The target was the acyl carrier protein of Syntrophus aciditrophicus.

Target sequence: MTLEEKIIEIIVDQLEVTAEECVPEASFINDLGADSLDLAELLLEMEDTFDVEISTEDLKKIRKIQDVIDYLKVRNVTWD

Starting antibody Fv, with VH and VL each numbered sequentially: VH: QVQLQESGPGLVKPSQTLSLTCSFSGFTGNPENLIFGWIRQPSGKGLEWLAYIIDPDNTFYNPSLKSRLTISKDTSKNQVSLKITSVTAADTAVYFCARIERHSFAYWGQGTLVTVSS VL: DIQMTQSTSSLSASVGDRVTITCRASQRIGTSLAWYQQKPGKAVKLLIYYTSRLQSGVPSRFSGSGSGTDYTLTISSLQQEDFATYFCQQYSNRQFTFGQGTKLEIK

Structure prediction before any mutation:
Amino acid sequence: MTLEEKIIEIIVDQLEVTAEECVPEASFINDLGADSLDLAELLLEMEDTFDVEISTEDLKKIRKIQDVIDYLKVRNVTWD
Amino acid sequence: QVQLQESGPGLVKPSQTLSLTCSFSGFTGNPENLIFGWIRQPSGKGLEWLAYIIDPDNTFYNPSLKSRLTISKDTSKNQVSLKITSVTAADTAVYFCARIERHSFAYWGQGTLVTVSS
Amino acid sequence: DIQMTQSTSSLSASVGDRVTITCRASQRIGTSLAWYQQKPGKAVKLLIYYTSRLQSGVPSRFSGSGSGTDYTLTISSLQQEDFATYFCQQYSNRQFTFGQGTKLEIK
């Protein structure tokens, strides 16, 4: 499975949404129904799964599906 | 191997401020992203959630106690703290810290007893 | 505010019994329910999250179910180590509210 597919799998599981809802422009708060605790838990799961550290400043920049994808790709995260 | 250990004063006089500290370990990644809460249990009674903290800008409190509570996290010391102002005998309880995952208290400390007495 | 009621405060059972502990919410909470085990002198242990998902390291004899307002924790074959107090907890309104507990005692 690709990096994007793994990211979407995690979001679907953590937010109890569908993969169809996880379009690149979907806002975690406005479109996917996430609250602050949901986002924080999602971030922790991303750190564990992808073995990265995400700063509090970077968390503030992550608002939609594409932001997570971009963040991990810039850090050369791979999945396979 | 997640570990949480509460530390508190044991005895506090009425009207004083109760200060609690929780030392945490056994994590991977950035500790600034770990989520912690405090729960208390009066002797022979049920559990009452007090507060949780994501980061300094995202702190959340039980509405019935909100004006008296302050939660903070110091990742440089791997500690979470809770302060309760203007304590009374009703604040006598065992105090637990816990790590939150999946909106649940996934890992708990052993608790520390605090007695409020003149 | 959401109230969580565990109608039975104490329950007696024998090793090997099937035990069911119930919890009722004052309004619909969906899957936003967890179960905890508390033994004297030990840290509280998360058993079940999201109504029915088993926490890692918890024996498979524990299961959870329910929907809407009515939830159950089931122990399929009671073991000696299962004598404890059990709490439900809801989180559907960004607050955490616990039931008052059900103490499971040896018959």

All structures and binding outcomes here were predicted by computation rather than measured.

## Round 1: VH H103->Y

The VH H103->Y variant was predicted to bind the target more avidly than the starting design, and it became the running best. The histidine, in CDR-H3, had rested against target L37, D38 and E41, hydrogen bonding to E41 through both side chain and backbone. Tyrosine kept the packing and the backbone bond, but its side chain bonded to D38 instead. Nearby, VL R94 lost its packing against target D35. The longer ring may have fitted this partly greasy, partly acidic patch better.

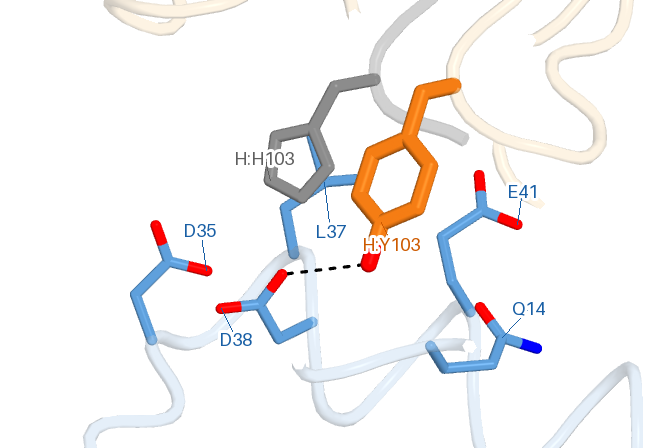
VH H103->Y near target Q14, D35, L37, D38 and E41, with the old side chain gray, the new one orange and target residues blue. The close-ups each come from a single predicted structure, whose polar contacts are dashed; the discussion ignores those that don't recur across predictions.

## Round 2: VL R94->E

The binder bearing VL R94->E was modelled to stick about as well as the running best, and the edit was not kept. In CDR-L3, arginine had formed salt bridges with target D35 and D38 and leaned on L37. Glutamate merely lay against D35. A charge reversal beside acidic residues would normally be costly, so the contacts did not explain this tolerance.

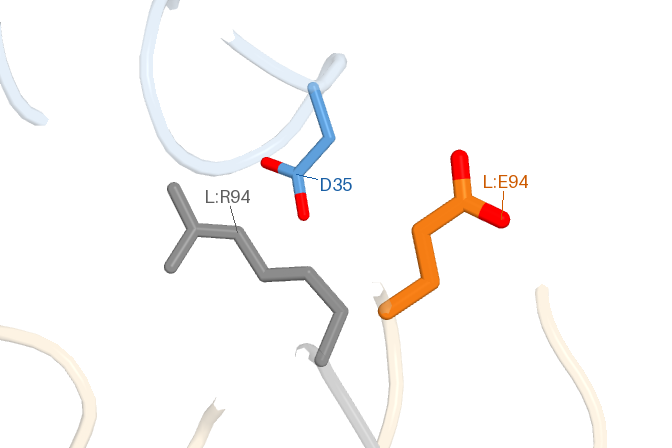
VL R94->E beside target D35, with the old binder laid onto the new pose.

## Round 3: VH Y103->R

VH Y103->R seemed to leave predicted affinity intact, and tyrosine stayed. Arginine gave up the ring's packing against target L37, D38 and E41, but formed a salt bridge with D38 and retained the backbone bond to E41. Elsewhere, VH I100 met target L37, while VL Y50 touched target E16 and bonded to the backbone of Q14. These gains may have offset the missing ring.

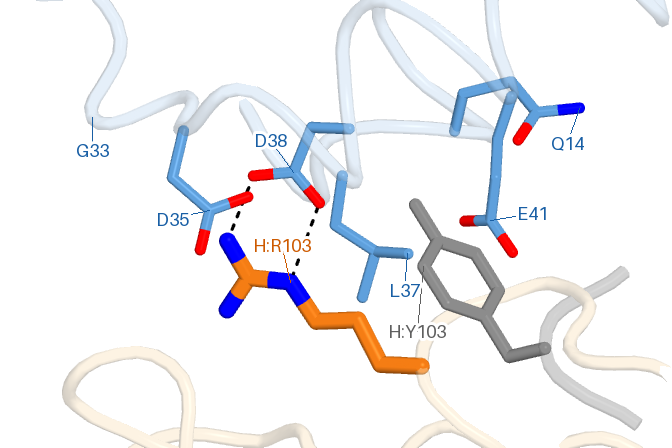
VH Y103->R with target Q14, G33, D35, L37, D38 and E41.

## Round 4: VH G29->V

The VH G29->V variant was expected to bind less avidly than the running best and was dropped. The glycine, in CDR-H1, had only grazed target E53, and valine found no lasting contact. With so little lost, the contacts offered no clear explanation. A short, branched side chain may have constrained the loop while giving the acidic surface nothing in return.

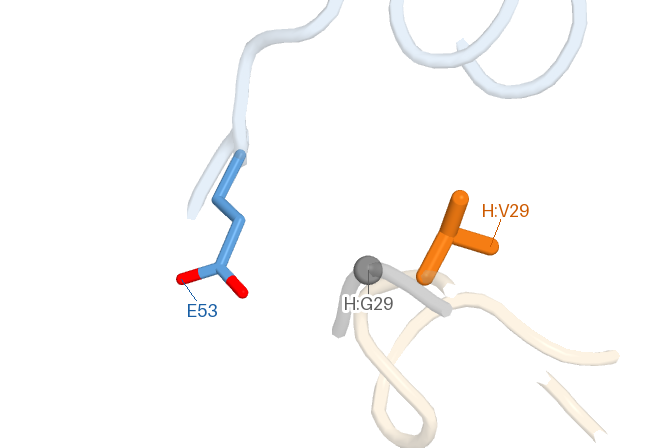
VH G29->V near target E53.

## Round 5: VH Y103->W

With VH Y103->W, the binder was predicted to stick far worse than the running best, and the edit was discarded. Tyrosine had nestled against target L37, D38 and E41, whereas the tryptophan variant could not be placed reliably on the target. Its double ring may have been too broad for the site, though there were no dependable new contacts to confirm this.

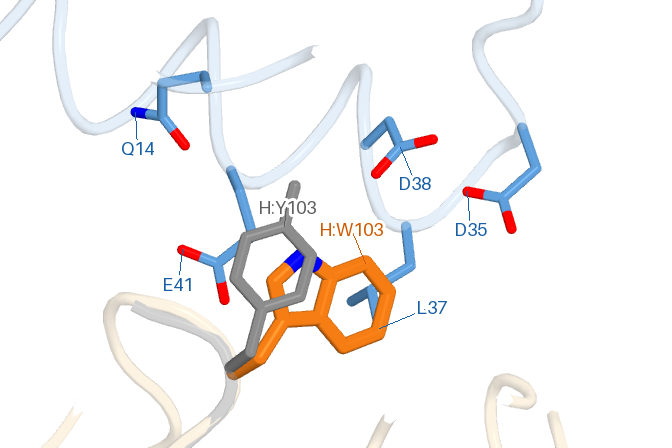
VH Y103->W laid onto the earlier design's pose, with target Q14, D35, L37, D38 and E41.

## Round 6: VH Y103->Q

VH Y103->Q appeared to diminish computed affinity and was not carried forward. Glutamine reproduced much of what tyrosine did, touching target L37 and E41 and keeping the hydrogen bonds to D38 and E41. Only the packing against D38 disappeared. This suggested that a hydrogen bond to D38 was not enough, and that the ring's flat surface supplied something a flexible, neutral side chain could not.

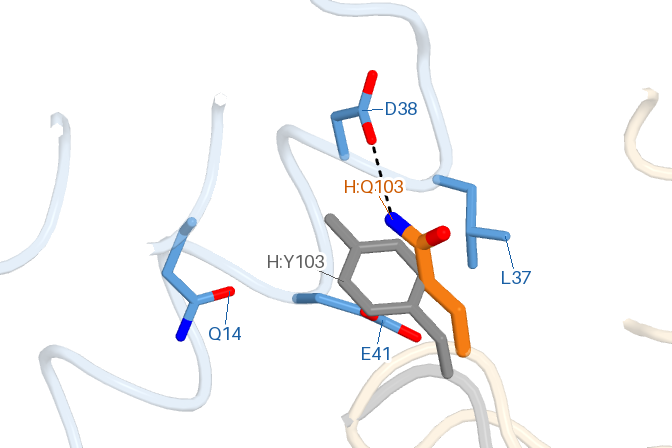
VH Y103->Q with target Q14, L37, D38 and E41.

## Round 7: VH N33->W

The VH N33->W variant was predicted to bind far less avidly than the running best, so asparagine stayed. That CDR-H1 residue had sat against target L43 while hydrogen bonding to E47 and the backbone of I54. With tryptophan, no trustworthy binding arrangement emerged. The bulky ring probably could not fit where the small amide had made its bonds.

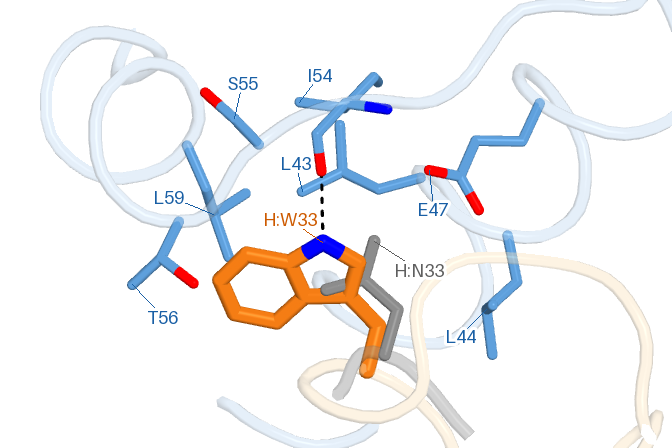
VH N33->W among target L43, L44, E47, I54, S55, T56 and L59.

## Round 8: VH R102->N

The binder carrying VH R102->N was modelled to hold the target far worse than the running best and was set aside. In CDR-H3, arginine had made a salt bridge to target E45 and used its backbone to bond to E41. The variant's position on the target was too uncertain to read contacts from. Asparagine is short and neutral, so losing the charge pair was a plausible cause.

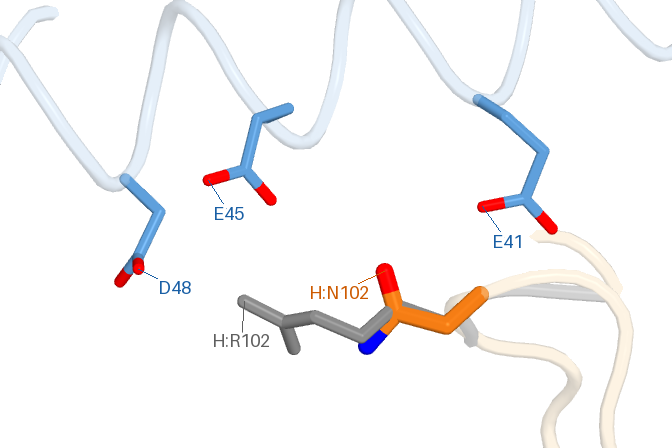
VH R102->N laid onto the earlier design's pose, with target E41, E45 and D48.

## Round 9: VH Y103->G

VH Y103->G seemed to cut predicted affinity sharply, and tyrosine was retained. Glycine removed the entire side chain that had covered target L37, D38 and E41, and the modelling gave no convincing complex. Both the lost surface and a floppier CDR-H3 could have contributed.

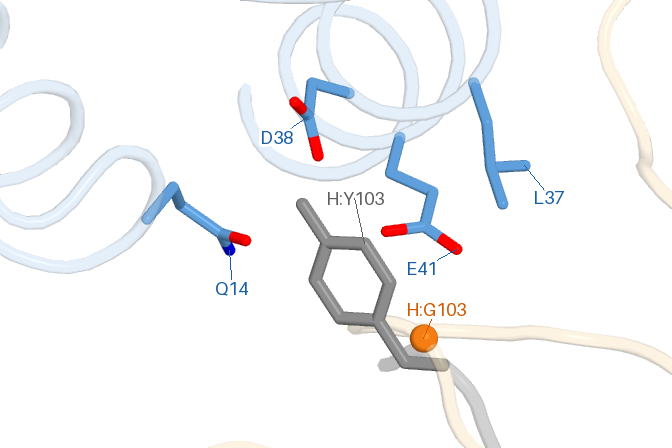
VH Y103->G with target Q14, L37, D38 and E41.

## Round 10: VH N30->M

The VH N30->M variant was expected to bind less avidly than the running best and was not kept. Asparagine, in CDR-H1, had lain against target E53 and bonded to it through its own backbone. Methionine touched target S55 instead. A greasy side chain may have been a poor match for this polar target loop, although the shift in contacts alone did not establish the cause.

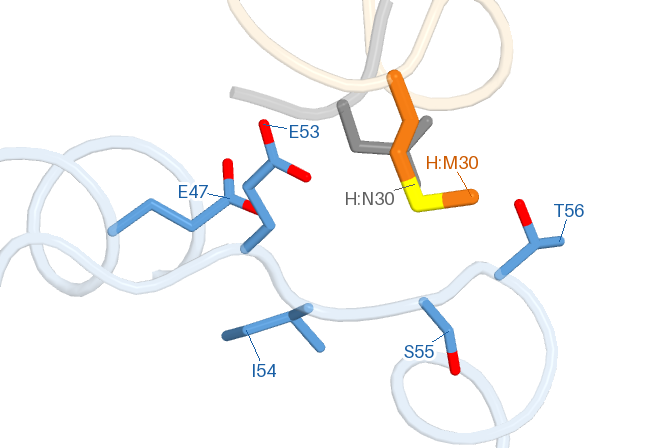
VH N30->M near target E47, E53, I54, S55 and T56.

## Round 11: VH G29->R

The binder bearing VH G29->R was predicted to stick better than the running best and took its place, with VH Y103 retained. Where glycine had just brushed target E53, arginine reached out to form salt bridges with D48 and D51. It also lay along target E47 and hydrogen bonded to that residue's backbone. Given the result with valine, the gain probably came from reach and positive charge rather than from simply adding a side chain.

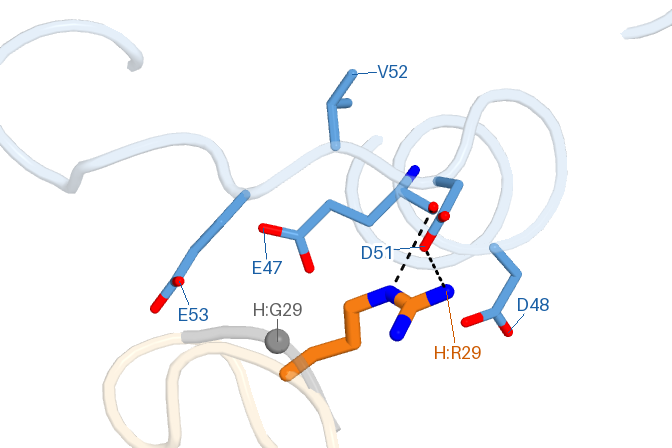
VH G29->R with target E47, D48, D51, V52 and E53.

## Round 12: VH R102->N

VH R102->N, now made alongside VH R29, appeared to diminish predicted affinity and was dropped. This time the contacts could be read: asparagine preserved the backbone bond to target E41 but lost the salt bridge to E45, pointing to the value of the charged side chain. The penalty was milder than in round 8, perhaps because VH R29 helped anchor the complex.

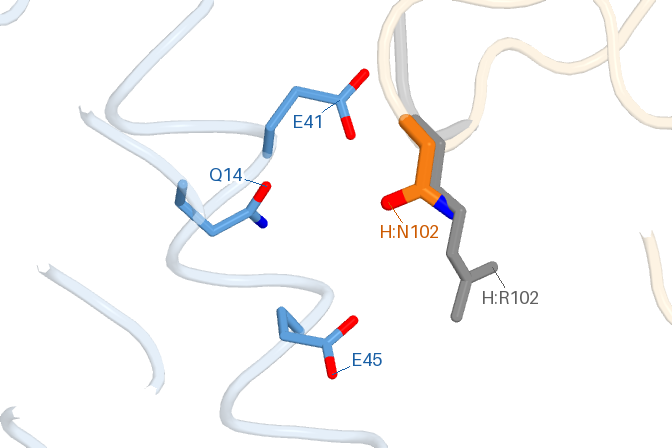
VH R102->N with target Q14, E41 and E45.

## Round 13: VH I35->L

The VH I35->L variant was predicted to bind about as well as the running best, which stayed unchanged. Isoleucine, in CDR-H1, had spanned L37, A40, E41 and L44 along a target helix. Leucine touched only A40 and L44, and VH R29 lost its salt bridge to target D48. Keeping a hydrophobic side chain of the same size on this strip was apparently sufficient.

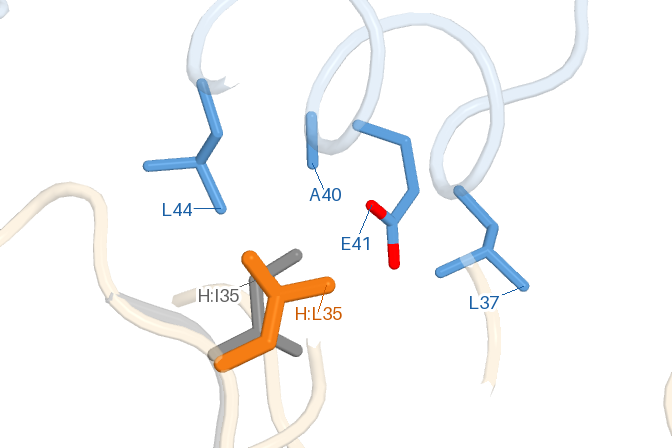
VH I35->L with target L37, A40, E41 and L44.

## Round 14: VH N33->I

With VH N33->I, the binder was modelled to stick worse than the running best, and the edit was rejected. Isoleucine settled against target L44, E47 and L59, giving up asparagine's contact with L43 and its hydrogen bonds to E47 and the I54 backbone. VH N58 gained a bond to target S36. The new contacts seemingly did not repay the cost of crowding a charged glutamate without offering it a polar partner.

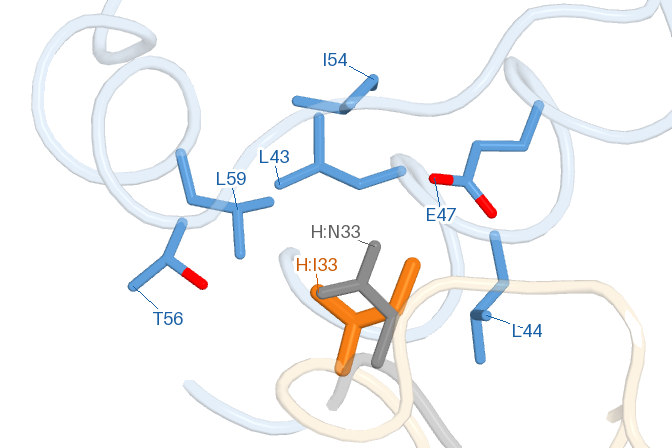
VH N33->I among target L43, L44, E47, I54, T56 and L59.

## Round 15: VH E101->R

VH E101->R seemed to enhance predicted affinity greatly, and it joined VH R29 and Y103 in the running best. The CDR-H3 glutamate had made only glancing contact with target E41. Arginine formed salt bridges with target E41, E45 and D48, rested on L44 and hydrogen bonded to the L44 backbone. Those acidic residues lie on successive turns of a helix, so the edit probably replaced repulsion with attraction along that whole face.

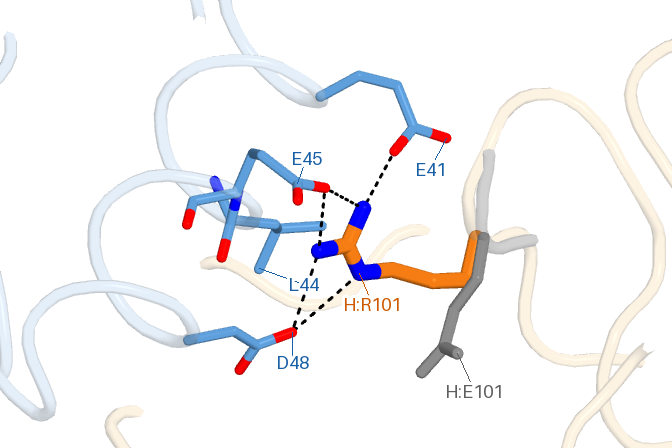
VH E101->R with target E41, L44, E45 and D48.

## Round 16: VH R99->S

The VH R99->S variant was expected to bind about as avidly as the running best and was not adopted. This arginine, at the base of CDR-H3, had scarcely reached target L44, and serine made no persistent contact. VH N30 also lost its hold on target E53, at no evident cost. An arginine without an acidic partner on the target apparently added little here.

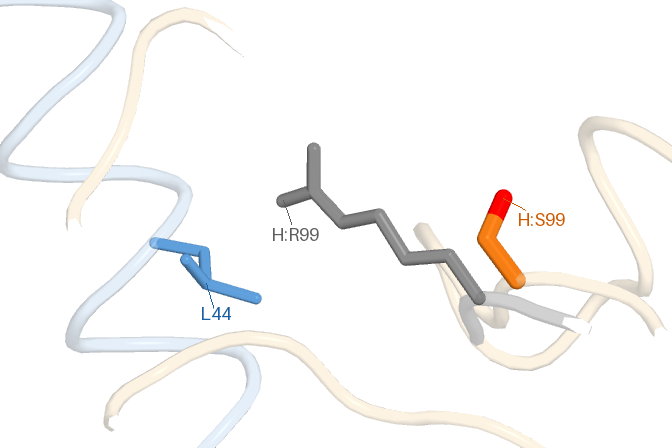
VH R99->S near target L44.

## Round 17: VH N33->H

The binder bearing VH N33->H was predicted to stick about as well as the running best, so asparagine remained. Histidine kept the contact with target L43 and the hydrogen bond to E47, but not the bond to the I54 backbone. VH R29 picked up target L44, while VH N30 let go of target E53. Taken with isoleucine and tryptophan, this suggested that the position needed a modestly sized polar group able to bond to E47.

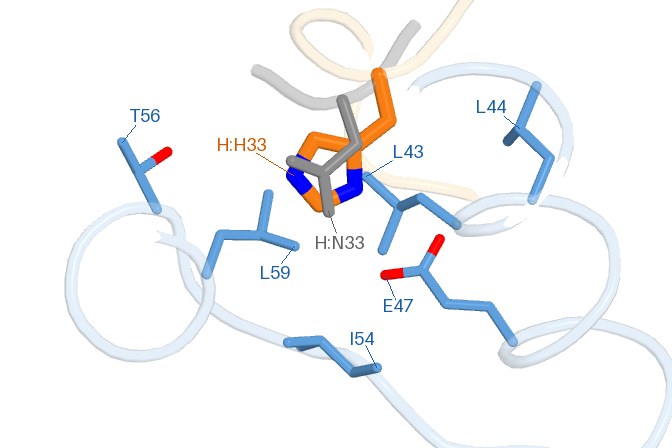
VH N33->H among target L43, L44, E47, I54, T56 and L59.

## Round 18: VH R101->A

VH R101->A appeared to diminish computed affinity severely and was discarded. Alanine only skimmed target E41, losing the salt bridges to E41, E45 and D48 and the grip on L44. VH R29 also lost a bond to the backbone of target V52, and VH N30 parted from target E53. The result implied that the gain in round 15 owed much to arginine's own contacts, beyond the removal of a negative charge.

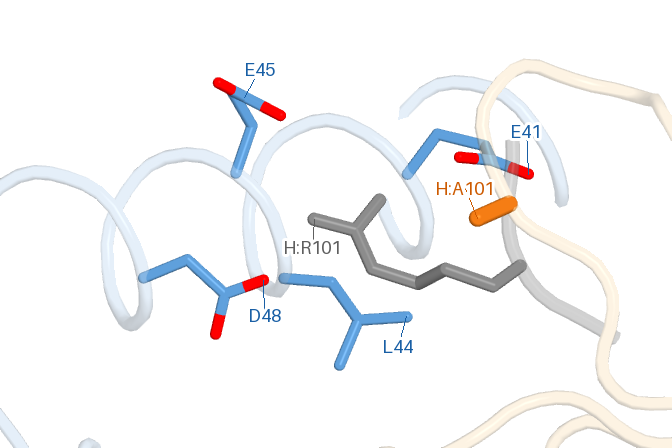
VH R101->A with target E41, L44, E45 and D48.

## The overall best and what the target wanted

The best design carried VH G29->R + VH E101->R + VH H103->Y. It was predicted to bind far better than the starting design, with a confidently modelled interface.

Final sequence: VH: QVQLQESGPGLVKPSQTLSLTCSFSGFTRNPENLIFGWIRQPSGKGLEWLAYIIDPDNTFYNPSLKSRLTISKDTSKNQVSLKITSVTAADTAVYFCARIRRYSFAYWGQGTLVTVSS VL: DIQMTQSTSSLSASVGDRVTITCRASQRIGTSLAWYQQKPGKAVKLLIYYTSRLQSGVPSRFSGSGSGTDYTLTISSLQQEDFATYFCQQYSNRQFTFGQGTKLEIK

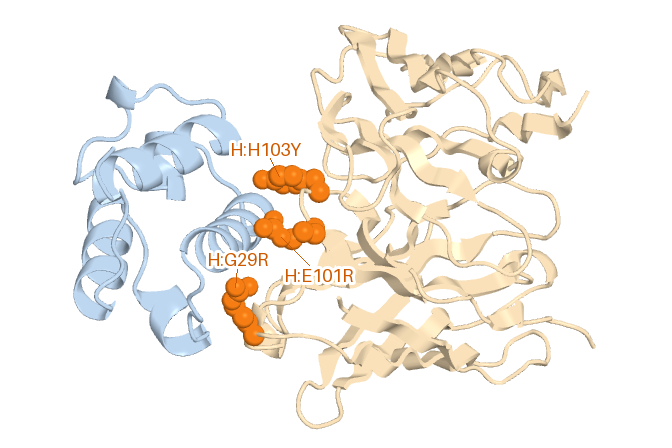
The final complex, with the target pale blue, the binder pale orange and the side chains that differ from the start as orange spheres.

Above all, the predictions favored long, positive side chains within reach of the target's acidic residues. Arginine at VH 101 gave the largest gain, facing target E41, E45 and D48. VH R29 paired with target D48 and D51, and VH R102 with target E45. Placement mattered, since the arginines at VH 99 and VL 94 could each be replaced with little predicted change.

Around those charges, the predictions favored tyrosine at VH 103 against target L37, D38 and E41, with arginine a comparable alternative. VH 33 suited a compact hydrogen bond donor for target E47, either asparagine or histidine. At VH 35, isoleucine or leucine covered the hydrophobic strip around target A40 and L44.

The choices to avoid, by the same predictions, were tryptophan at VH 33 or 103, glycine or glutamine at VH 103, glutamate or alanine at VH 101, and asparagine at VH 102. Greasy replacements at VH 29, 30 and 33 also fared poorly, suggesting that this stretch of CDR-H1 was better served by polar side chains matched to the target's acids and backbone.